# Nanobody variants against an Actinomycetes terminase

The target is a terminase from Actinomycetes, possibly a single domain of it. Its site is largely nonpolar, formed by helices and neighboring loops, with some charged side chains.

Target sequence: MNQRVPANLKAGGKKLWKAITDDFELGEHELSVLLEASRTVDALEALEKIVRSDGVTTVSPQGVKAHPALVEARQQRVTLAKLVASLRIPLEDEQEADRTPQKRSGVRALSAVR

Starting nanobody (VHH): EVQLVESGGGVVQPGGSLRLSCAASGFLLFLYAMYWYRQAAGIERELIASINILLNTNYVDSVKGRFTISRDNSENTMYLQMNSLRAEDTGLYYCAKDKWPGSILLFPDASQIDVWGQGTLVTVSS

Modelled complex:
């Protein structure tokens, strides 16, 4: 799978995608996780725009309550954290010094930690 | 063992420049929102600059146009370029890490910081 910017990402998702793929070569599984993270950034930015426009509360038949977009944005922040955490990169491998290292000049590969 | 180590502080004349570095170990810096704070004598630590995983940045008004936050992912290092320094910029400068992977916040609550550096001293005097 090449690392071209996926279709239909918005500005935020494109920024995340490029911020990772510009410096790292990802495997197929990591690219799928990154795509989901990038879509989550886009969703989160859209939800936050709605909250900025509408405020943090809304009127319902049951009275004043938290805006649904604010509630969903909180859930999307948790989702984003989980997705990004799953993109674990191996730390500099000092304990494999007895092996022939395959280091890139100035760039680290973002390998699957799974 | 997650660590942040600041460097680049020193004594400089008003109008001068310094570049601070924040080297990260034990985590990938670019997967987190990162912050610069400063603390002048007798004052609480204040947020002065932030950068998130999208490379969006924010600055407190007193440093806008003079300070630039940036990072180098290949060196796992964040920077603060400080230009046109003033006496009121004197203080201890800290880098800080947001505890949440993937945060896109630019205005952290203090409870969001899980790691601080030791600080590097900047003194602006004649």
């Amino acid at each position: 799978m090449n690392q071209r910017v996926p279709a239909n990402l918005k500005a935020g998702g494109k920024k995340l995608w490029k911020a990772i793929t510009d410096d790292f070569e990802l495997g197929e599984h990591e690219l799928s996780v990154l795509l989901e993270a990038s879509r989550t950034v886009d969703a989160l930015e859209a939800l936050e725009k709605i909250v900025r426009s509408d405020g943090v509360t809304t009127v319902s038949p049951q009275g004043v309550k938290a805006h649904p977009a604010l509630v969903e944005a909180r859930q999307q922040r948790v989702t984003l954290a989980k997705l990004v955490a799953s993109l674990r990169i191996p730390l500099e491998d000092e304990q494999e010094a007895d092996r022939t290292p395959q280091k890139r000049s100035g760039v680290r590969a973002l390998s699957a930690v799974r | 063992e997650v660590q942040l180590v600041e460097s680049g502080g020193g004594v400089v004349q008003p109008g001068g420049s310094l570049r601070l570095s924040c080297a990260a170990s034990g985590f990938l810096l670019f997967l987190y929102a990162m912050y610069w704070y400063r603390q002048a004598a007798g004052i609480e630590r204040e947020l002065i600059a932030s950068i998130n995983i999208l490379l969006n940045t924010n600055y407190v008004d007193s440093v806008k146009g003079r300070f630039t936050i940036s990072r180098d992912n290949s060196e796992n290092t964040m920077y603060l370029q400080m230009n046109s320094l003033r006496a009121e910029d004197t203080g201890l400068y800290y880098c800080a890490k947001d505890k949440w992977p993937g945060s896109i916040l630019l205005f952290p609550d203090a409870s969001q910081i899980d790691v601080w550096g030791q600080g590097t001293l900047v003194t602006v005097s004649s």

Numbering is sequential along each chain and follows no antibody scheme. Every structure and binding outcome here is computed, and nothing is measured.

At the start, the binder's CDR1 sets Leu28, Phe30 and Leu31 against a patch of target Ile20, Phe24, Val84 and Ile89. In CDR2, Ile53 and Leu54 together cover target Lys15, Leu16 and Val41. In CDR3, Pro101 meets target Val84 and Ala85, and Ile104 meets target Leu44. Binder Asn56 and framework Asn73 hydrogen-bond to target Lys15 and Asp23, respectively.

Each design is made from, and compared with, the best so far, called the template.

## Design 1: L31W

Assuming the binder acquires L31W, the complex is predicted to be less stable. In the template, CDR1 Leu31 rests against target Val84, whereas the tryptophan variant cannot be placed reliably. The indole may be too bulky for this spot, and Leu31 stays.

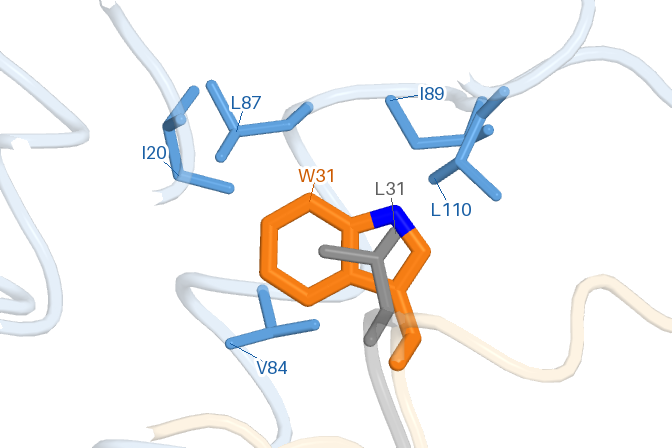
L31W with the old side chain in gray, the new one in orange and target residues, including Ile20, Val84 and Ile89, in blue. Throughout, dashed lines are the polar contacts of just the one model drawn; the description keeps to bonds found in a majority of the models.

## Design 2: G102M

Entry note: the G102M variant is predicted to bind far less tightly than the template. CDR3 Gly102 only grazes target Leu80 and Val84, and methionine leaves no dependable binding mode. Glycine may let the loop approach that helix closely, or adopt a backbone shape that other residues resist.

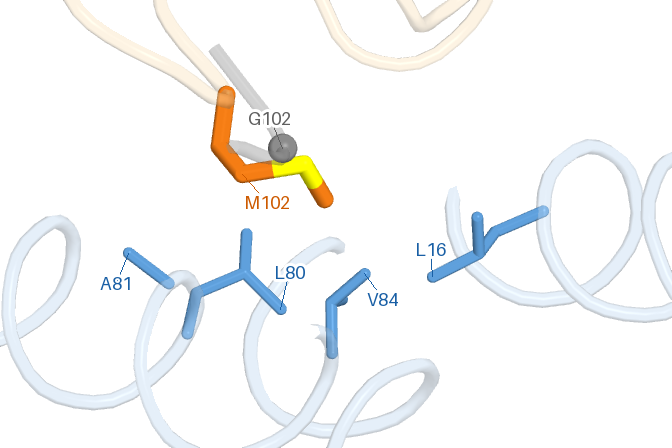
G102M beside target Leu16, Leu80, Ala81 and Val84.

## Design 3: G26L/I53N/I104L

Expected effect on affinity, G26L/I53N/I104L: strongly detrimental. In the template, binder Gly26 skims target Leu91, while binder Ile53 and Ile104 lie against target Leu16 and Leu44, respectively. The variant's placement is uncertain. A polar amide facing target Leu16 is a plausible cost, but the edits cannot be judged separately.

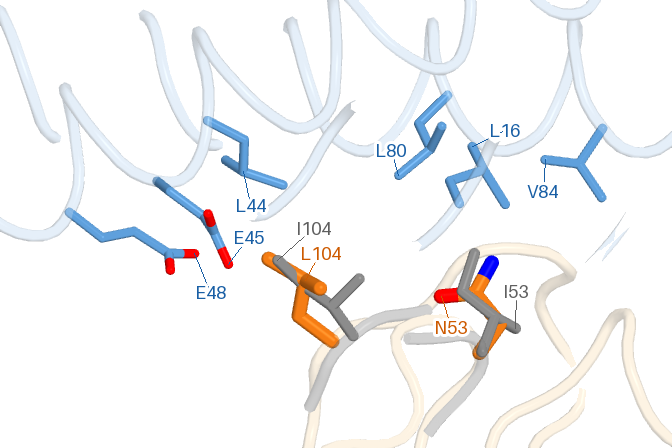
I104L and I53N laid onto the template's pose, near target Leu16, Leu44 and Glu45.

## Design 4: F30M

Variant F30M is modelled as an improved binder. CDR1 Phe30 contacts target Ile20, Phe24 and Ile89; methionine keeps the first two and trades Ile89 for Asp23. Elsewhere, binder Leu31 picks up target Ile89 and binder Trp100 reaches target Ala81, though binder Asn73 loses its hydrogen bond. A flexible nonpolar chain may help the surrounding residues settle. This design becomes the template.

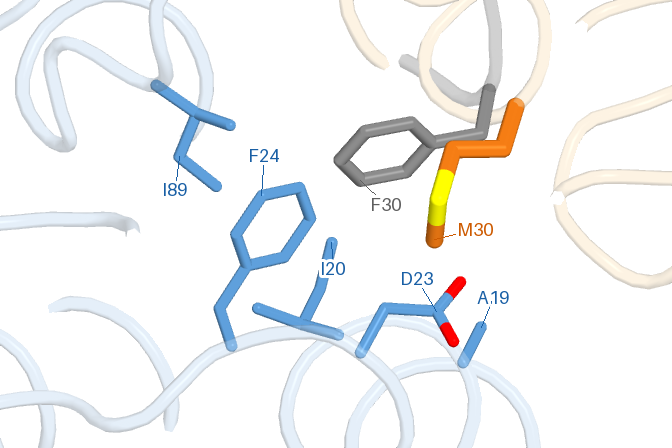
F30M among target Ile20, Asp23, Phe24 and Ile89.

## Design 5: P101F

Under P101F, predicted binding is much worse. CDR3 Pro101 sits on target Val84, and no trustworthy arrangement emerges with phenylalanine. The edit both removes a backbone constraint and brings a large ring up to a helix, either of which could disturb the fit.

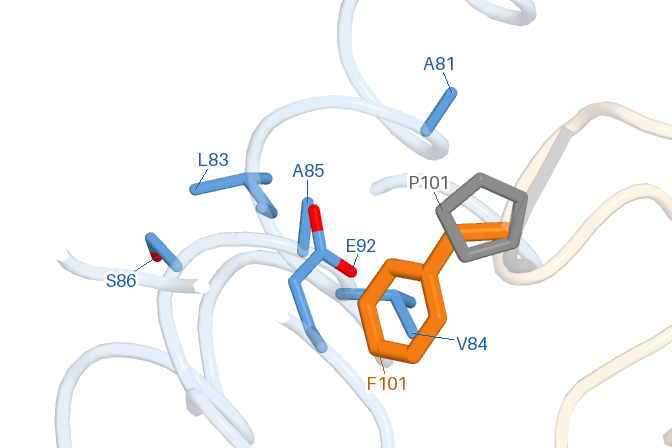
P101F overlaid on the template's pose, by target Ala81, Val84 and Ala85.

## Design 6: G26M/M30F/I53V

Re: G26M/M30F/I53V on this binder, the prediction is looser binding. Binder position 26 still only brushes target Leu91, as position 53 does target Leu16 and Ala19. Binder Phe30 keeps target Ile20 and Phe24 but drops Asp23. Binder Leu31 gains target Ile20, and binder Asn73 regains its hydrogen bond. These mixed changes do not explain the decline, and the template stands.

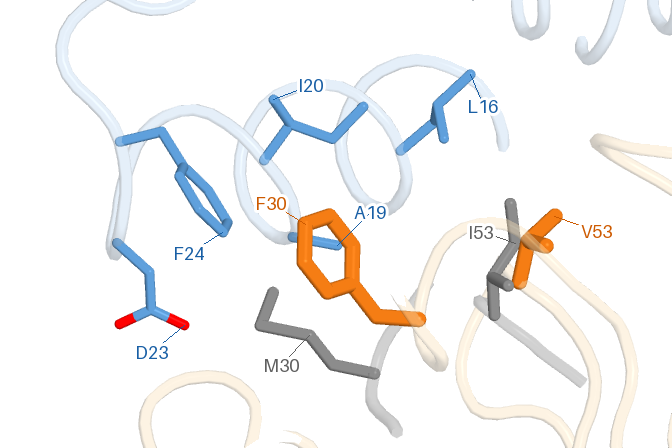
M30F and I53V with target Leu16, Ala19, Ile20, Asp23 and Phe24.

## Design 7: L54E

Assuming the binder takes on L54E, the complex is expected to be far less stable. CDR2 Leu54 nestles among target Lys15, Leu16 and Val41; the glutamate variant finds no convincing position. Despite the nearby lysine, burying a carboxylate against nonpolar side chains probably costs too much.

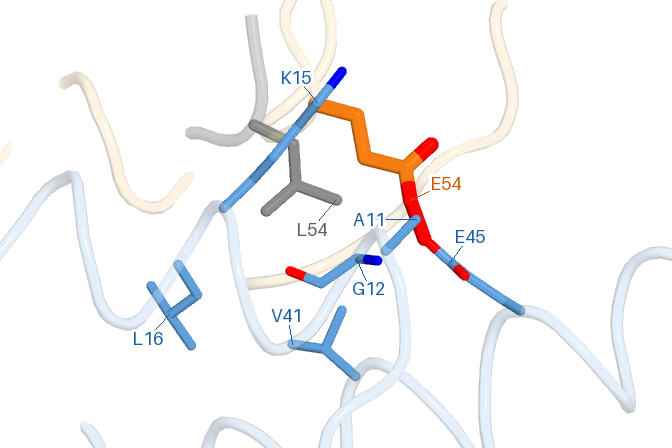
L54E near target Lys15, Leu16, Val41 and Glu45.

## Design 8: M30K

Entry note: the M30K variant is computed to bind less tightly than the template. Binder Met30 lies against target Ile20, Asp23 and Phe24. Lysine instead forms a salt bridge with target Asp23 and a hydrogen bond to the backbone of target Ala19. These bonds compete with water and apparently fail to repay the lost packing.

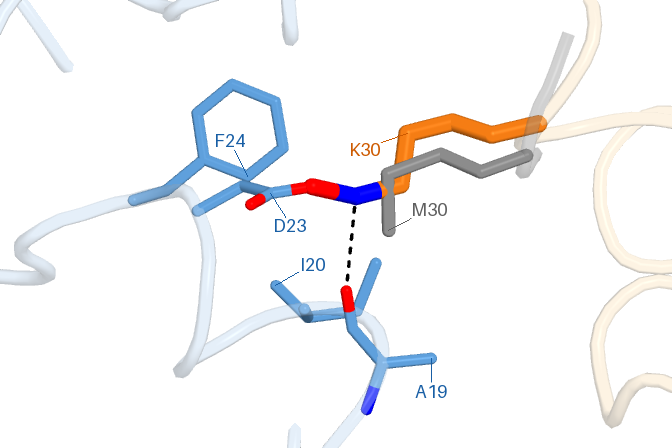
M30K with target Ala19, Ile20, Asp23 and Phe24.

## Design 9: M30R

Predicted effect on affinity, M30R: detrimental. Arginine also pairs with target Asp23 and preserves methionine's contact with target Phe24, but gives up target Ile20. Both charged replacements lose that isoleucine, suggesting that covering it matters more than a salt bridge. Binder Met30 stays.

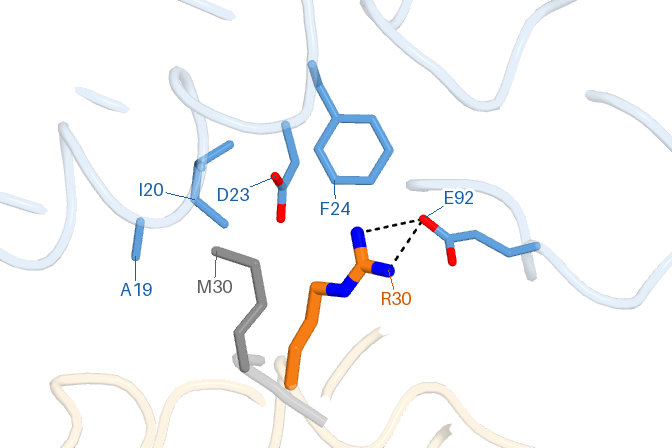
M30R with target Ile20, Asp23, Phe24 and Glu92.

## Design 10: F27M/L54Y/G102D

Variant F27M/L54Y/G102D is modelled as a severely compromised binder. Binder Phe27 has only a glancing contact with target Leu91, while the other edits alter the snug Leu54 and the Gly102 beside target Leu80 and Val84. No reliable complex results. Tyrosine's bulk or aspartate's charge could be responsible, but neither is tested alone.

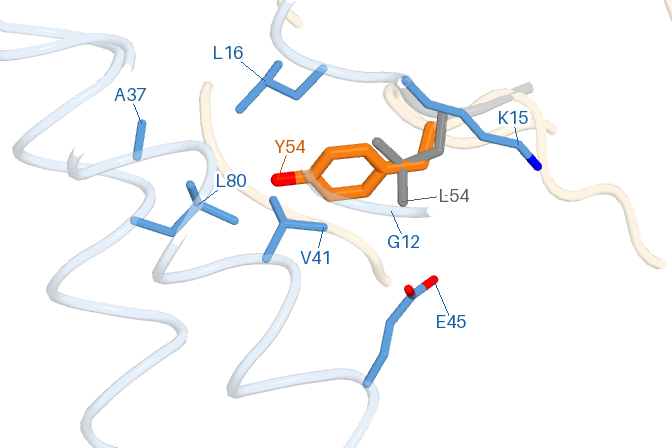
L54Y laid onto the template's pose, among target Lys15, Leu16, Val41 and Glu45.

## Design 11: G102L

Under G102L, computed binding is far worse. The light touch of binder Gly102 on target Leu80 and Val84 gives way to an unresolved interface. Leucine, like methionine, suits those neighbors chemically, so limited space or backbone geometry is the likelier obstacle.

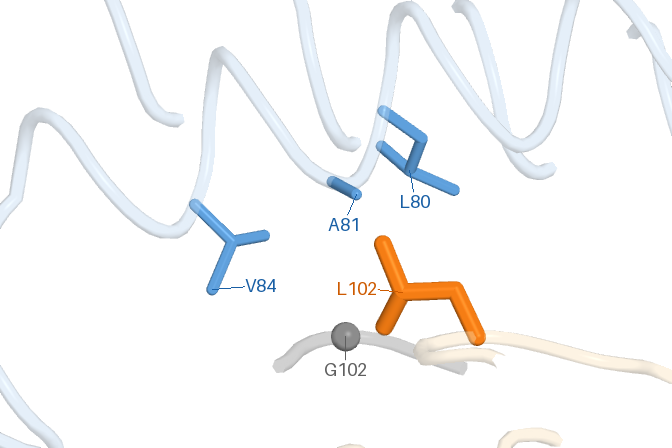
G102L beside target Leu80, Ala81 and Val84.

## Design 12: M30F/L54E/W100N

Re: M30F/L54E/W100N, the binder is predicted to hold the target much more loosely. All three original residues contribute packing, including CDR3 Trp100 on target Ala81, and the variant has no well-defined placement. L54E is heavily disfavored alone and could suffice here, leaving the effect of W100N unknown.

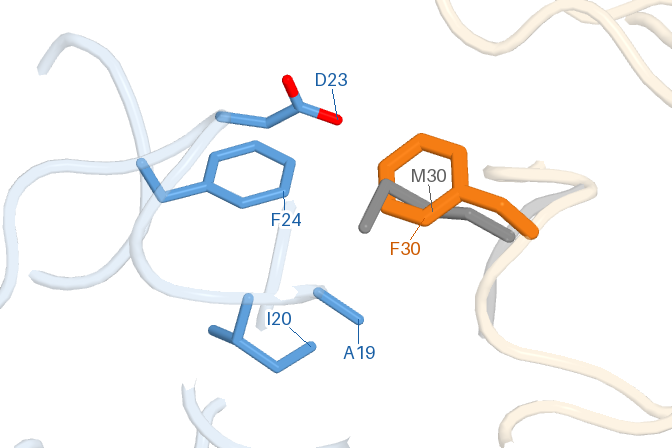
M30F overlaid on the template's pose, near target Ala19, Ile20, Asp23 and Phe24.

## Design 13: L54N

Assuming the binder acquires L54N, the modelled complex is far less stable. Leucine's fit against target Lys15, Leu16 and Val41 is replaced by no credible arrangement. Asparagine is neutral and close to leucine in size, which points to lost nonpolar surface as a problem it shares with glutamate.

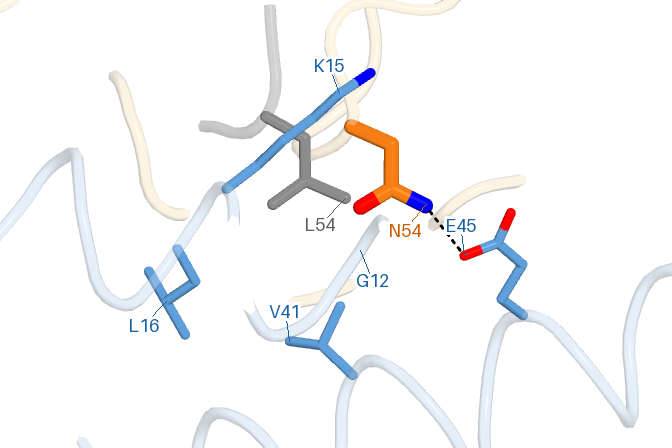
L54N near target Gly12, Lys15, Leu16 and Val41.

## Design 14: L28V/Y32F/L54H

Entry note: the L28V/Y32F/L54H variant is expected to bind far less tightly than the template. Beforehand, binder Leu28 contacts target Phe24, Ile89 and Leu91, and binder Tyr32 has no persistent partner. The new contacts cannot be assigned with confidence. Other results at binder position 54 make histidine the main suspect, without isolating it. The template still carries only F30M.

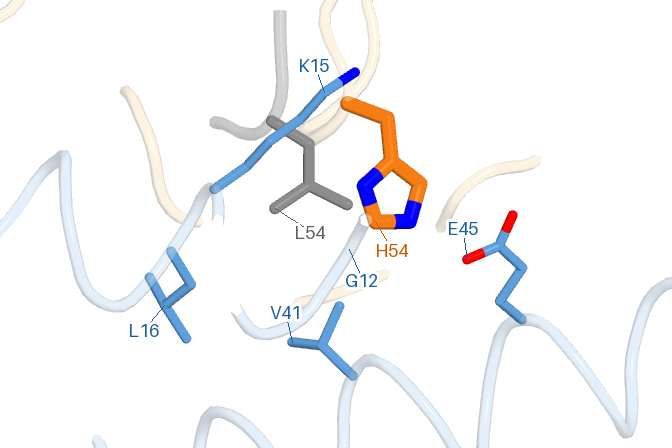
L54H near target Lys15, Leu16, Val41 and Glu45.

## Design 15: L28V

Expected effect on affinity, L28V: beneficial. The shorter CDR1 side chain keeps target Leu91 and releases target Phe24 and Ile89. Meanwhile, binder Ile53 settles onto target Leu16, and binder Asn73 again hydrogen-bonds to target Asp23. Trimming one loop may seat the rest better, which also suggests that Design 14 suffers from its other edits. L28V joins the template.

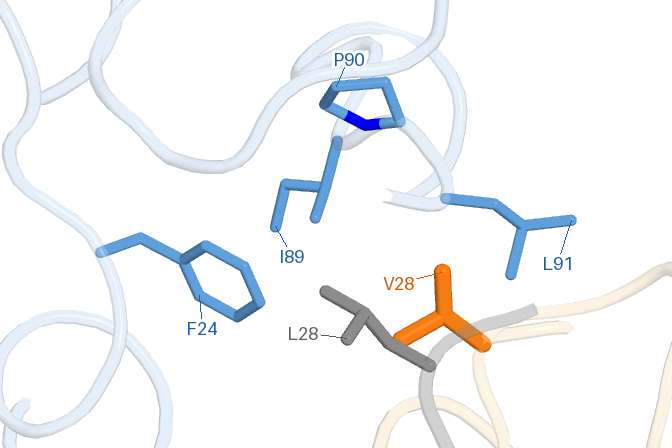
L28V by target Phe24, Ile89, Pro90 and Leu91.

## Design 16: M30F/L31I/L55G

Variant M30F/L31I/L55G is predicted to be an improved binder. In the current template, Met30 contacts target Ala19 and Ile20; phenylalanine spans target Ile20, Phe24 and Ile89. Binder Ile31 keeps leucine's contact with target Ile89, and CDR2 position 55 makes no lasting contact before or after. The binder loses the Asn73 hydrogen bond and a contact between its Trp100 and target Val78.

The ring may fit better beside Val28 and Ile31, or glycine may relax CDR2, but no single edit can take the credit. All three are carried forward.

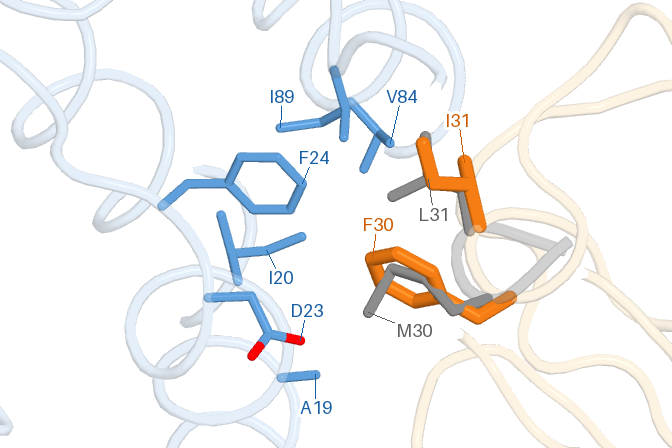
M30F and L31I with target Ile20, Phe24, Val84 and Ile89.

## The design carrying L28V/L31I/L55G

Design 16 is the best overall, with a confidently modelled interface and far better predicted binding than the start. Binder position 30 is back to phenylalanine, so the net edits are L28V/L31I/L55G.

Final sequence: EVQLVESGGGVVQPGGSLRLSCAASGFVLFIYAMYWYRQAAGIERELIASINILGNTNYVDSVKGRFTISRDNSENTMYLQMNSLRAEDTGLYYCAKDKWPGSILLFPDASQIDVWGQGTLVTVSS

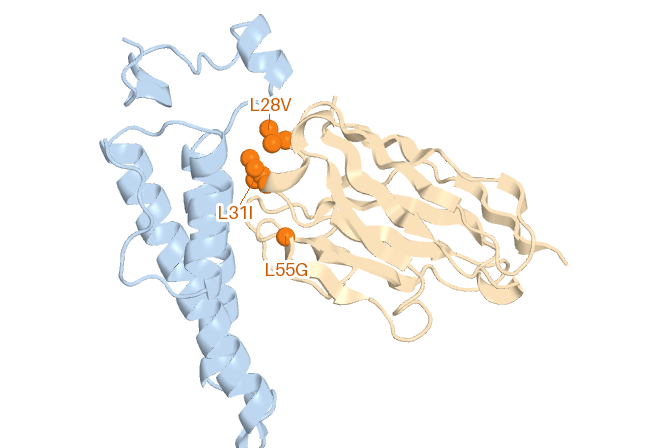
The whole final complex, with the target in pale blue, the binder in pale orange and side chains that differ from the start as orange spheres.

## What this target wants from a binder

The predictions favor a mostly nonpolar surface with closely matched side-chain sizes. In CDR1, that means compact Val28 on target Leu91, an aliphatic residue at 31 on target Ile89, and a hydrophobic residue at 30 over target Ile20. Whether methionine or phenylalanine serves better there appears to depend on the accompanying residues.

In CDR2, they favor Leu54 against target Lys15, Leu16 and Val41, flanked by Ile53 on target Leu16 and Asn56 bonded to target Lys15. In CDR3, they favor keeping Gly102 despite its faint contacts, along with Pro101 on target Ala81 and Ala85. Binder Trp100, Ile104 and Leu105 complete the surface over target Ala81, Val41, Leu44 and Arg77, though none is varied alone.

The predictions disfavor polar replacements for binder Leu54, bulky side chains at 102, large rings at 31 or 101, and positive charge at 30, even when it gains a salt bridge.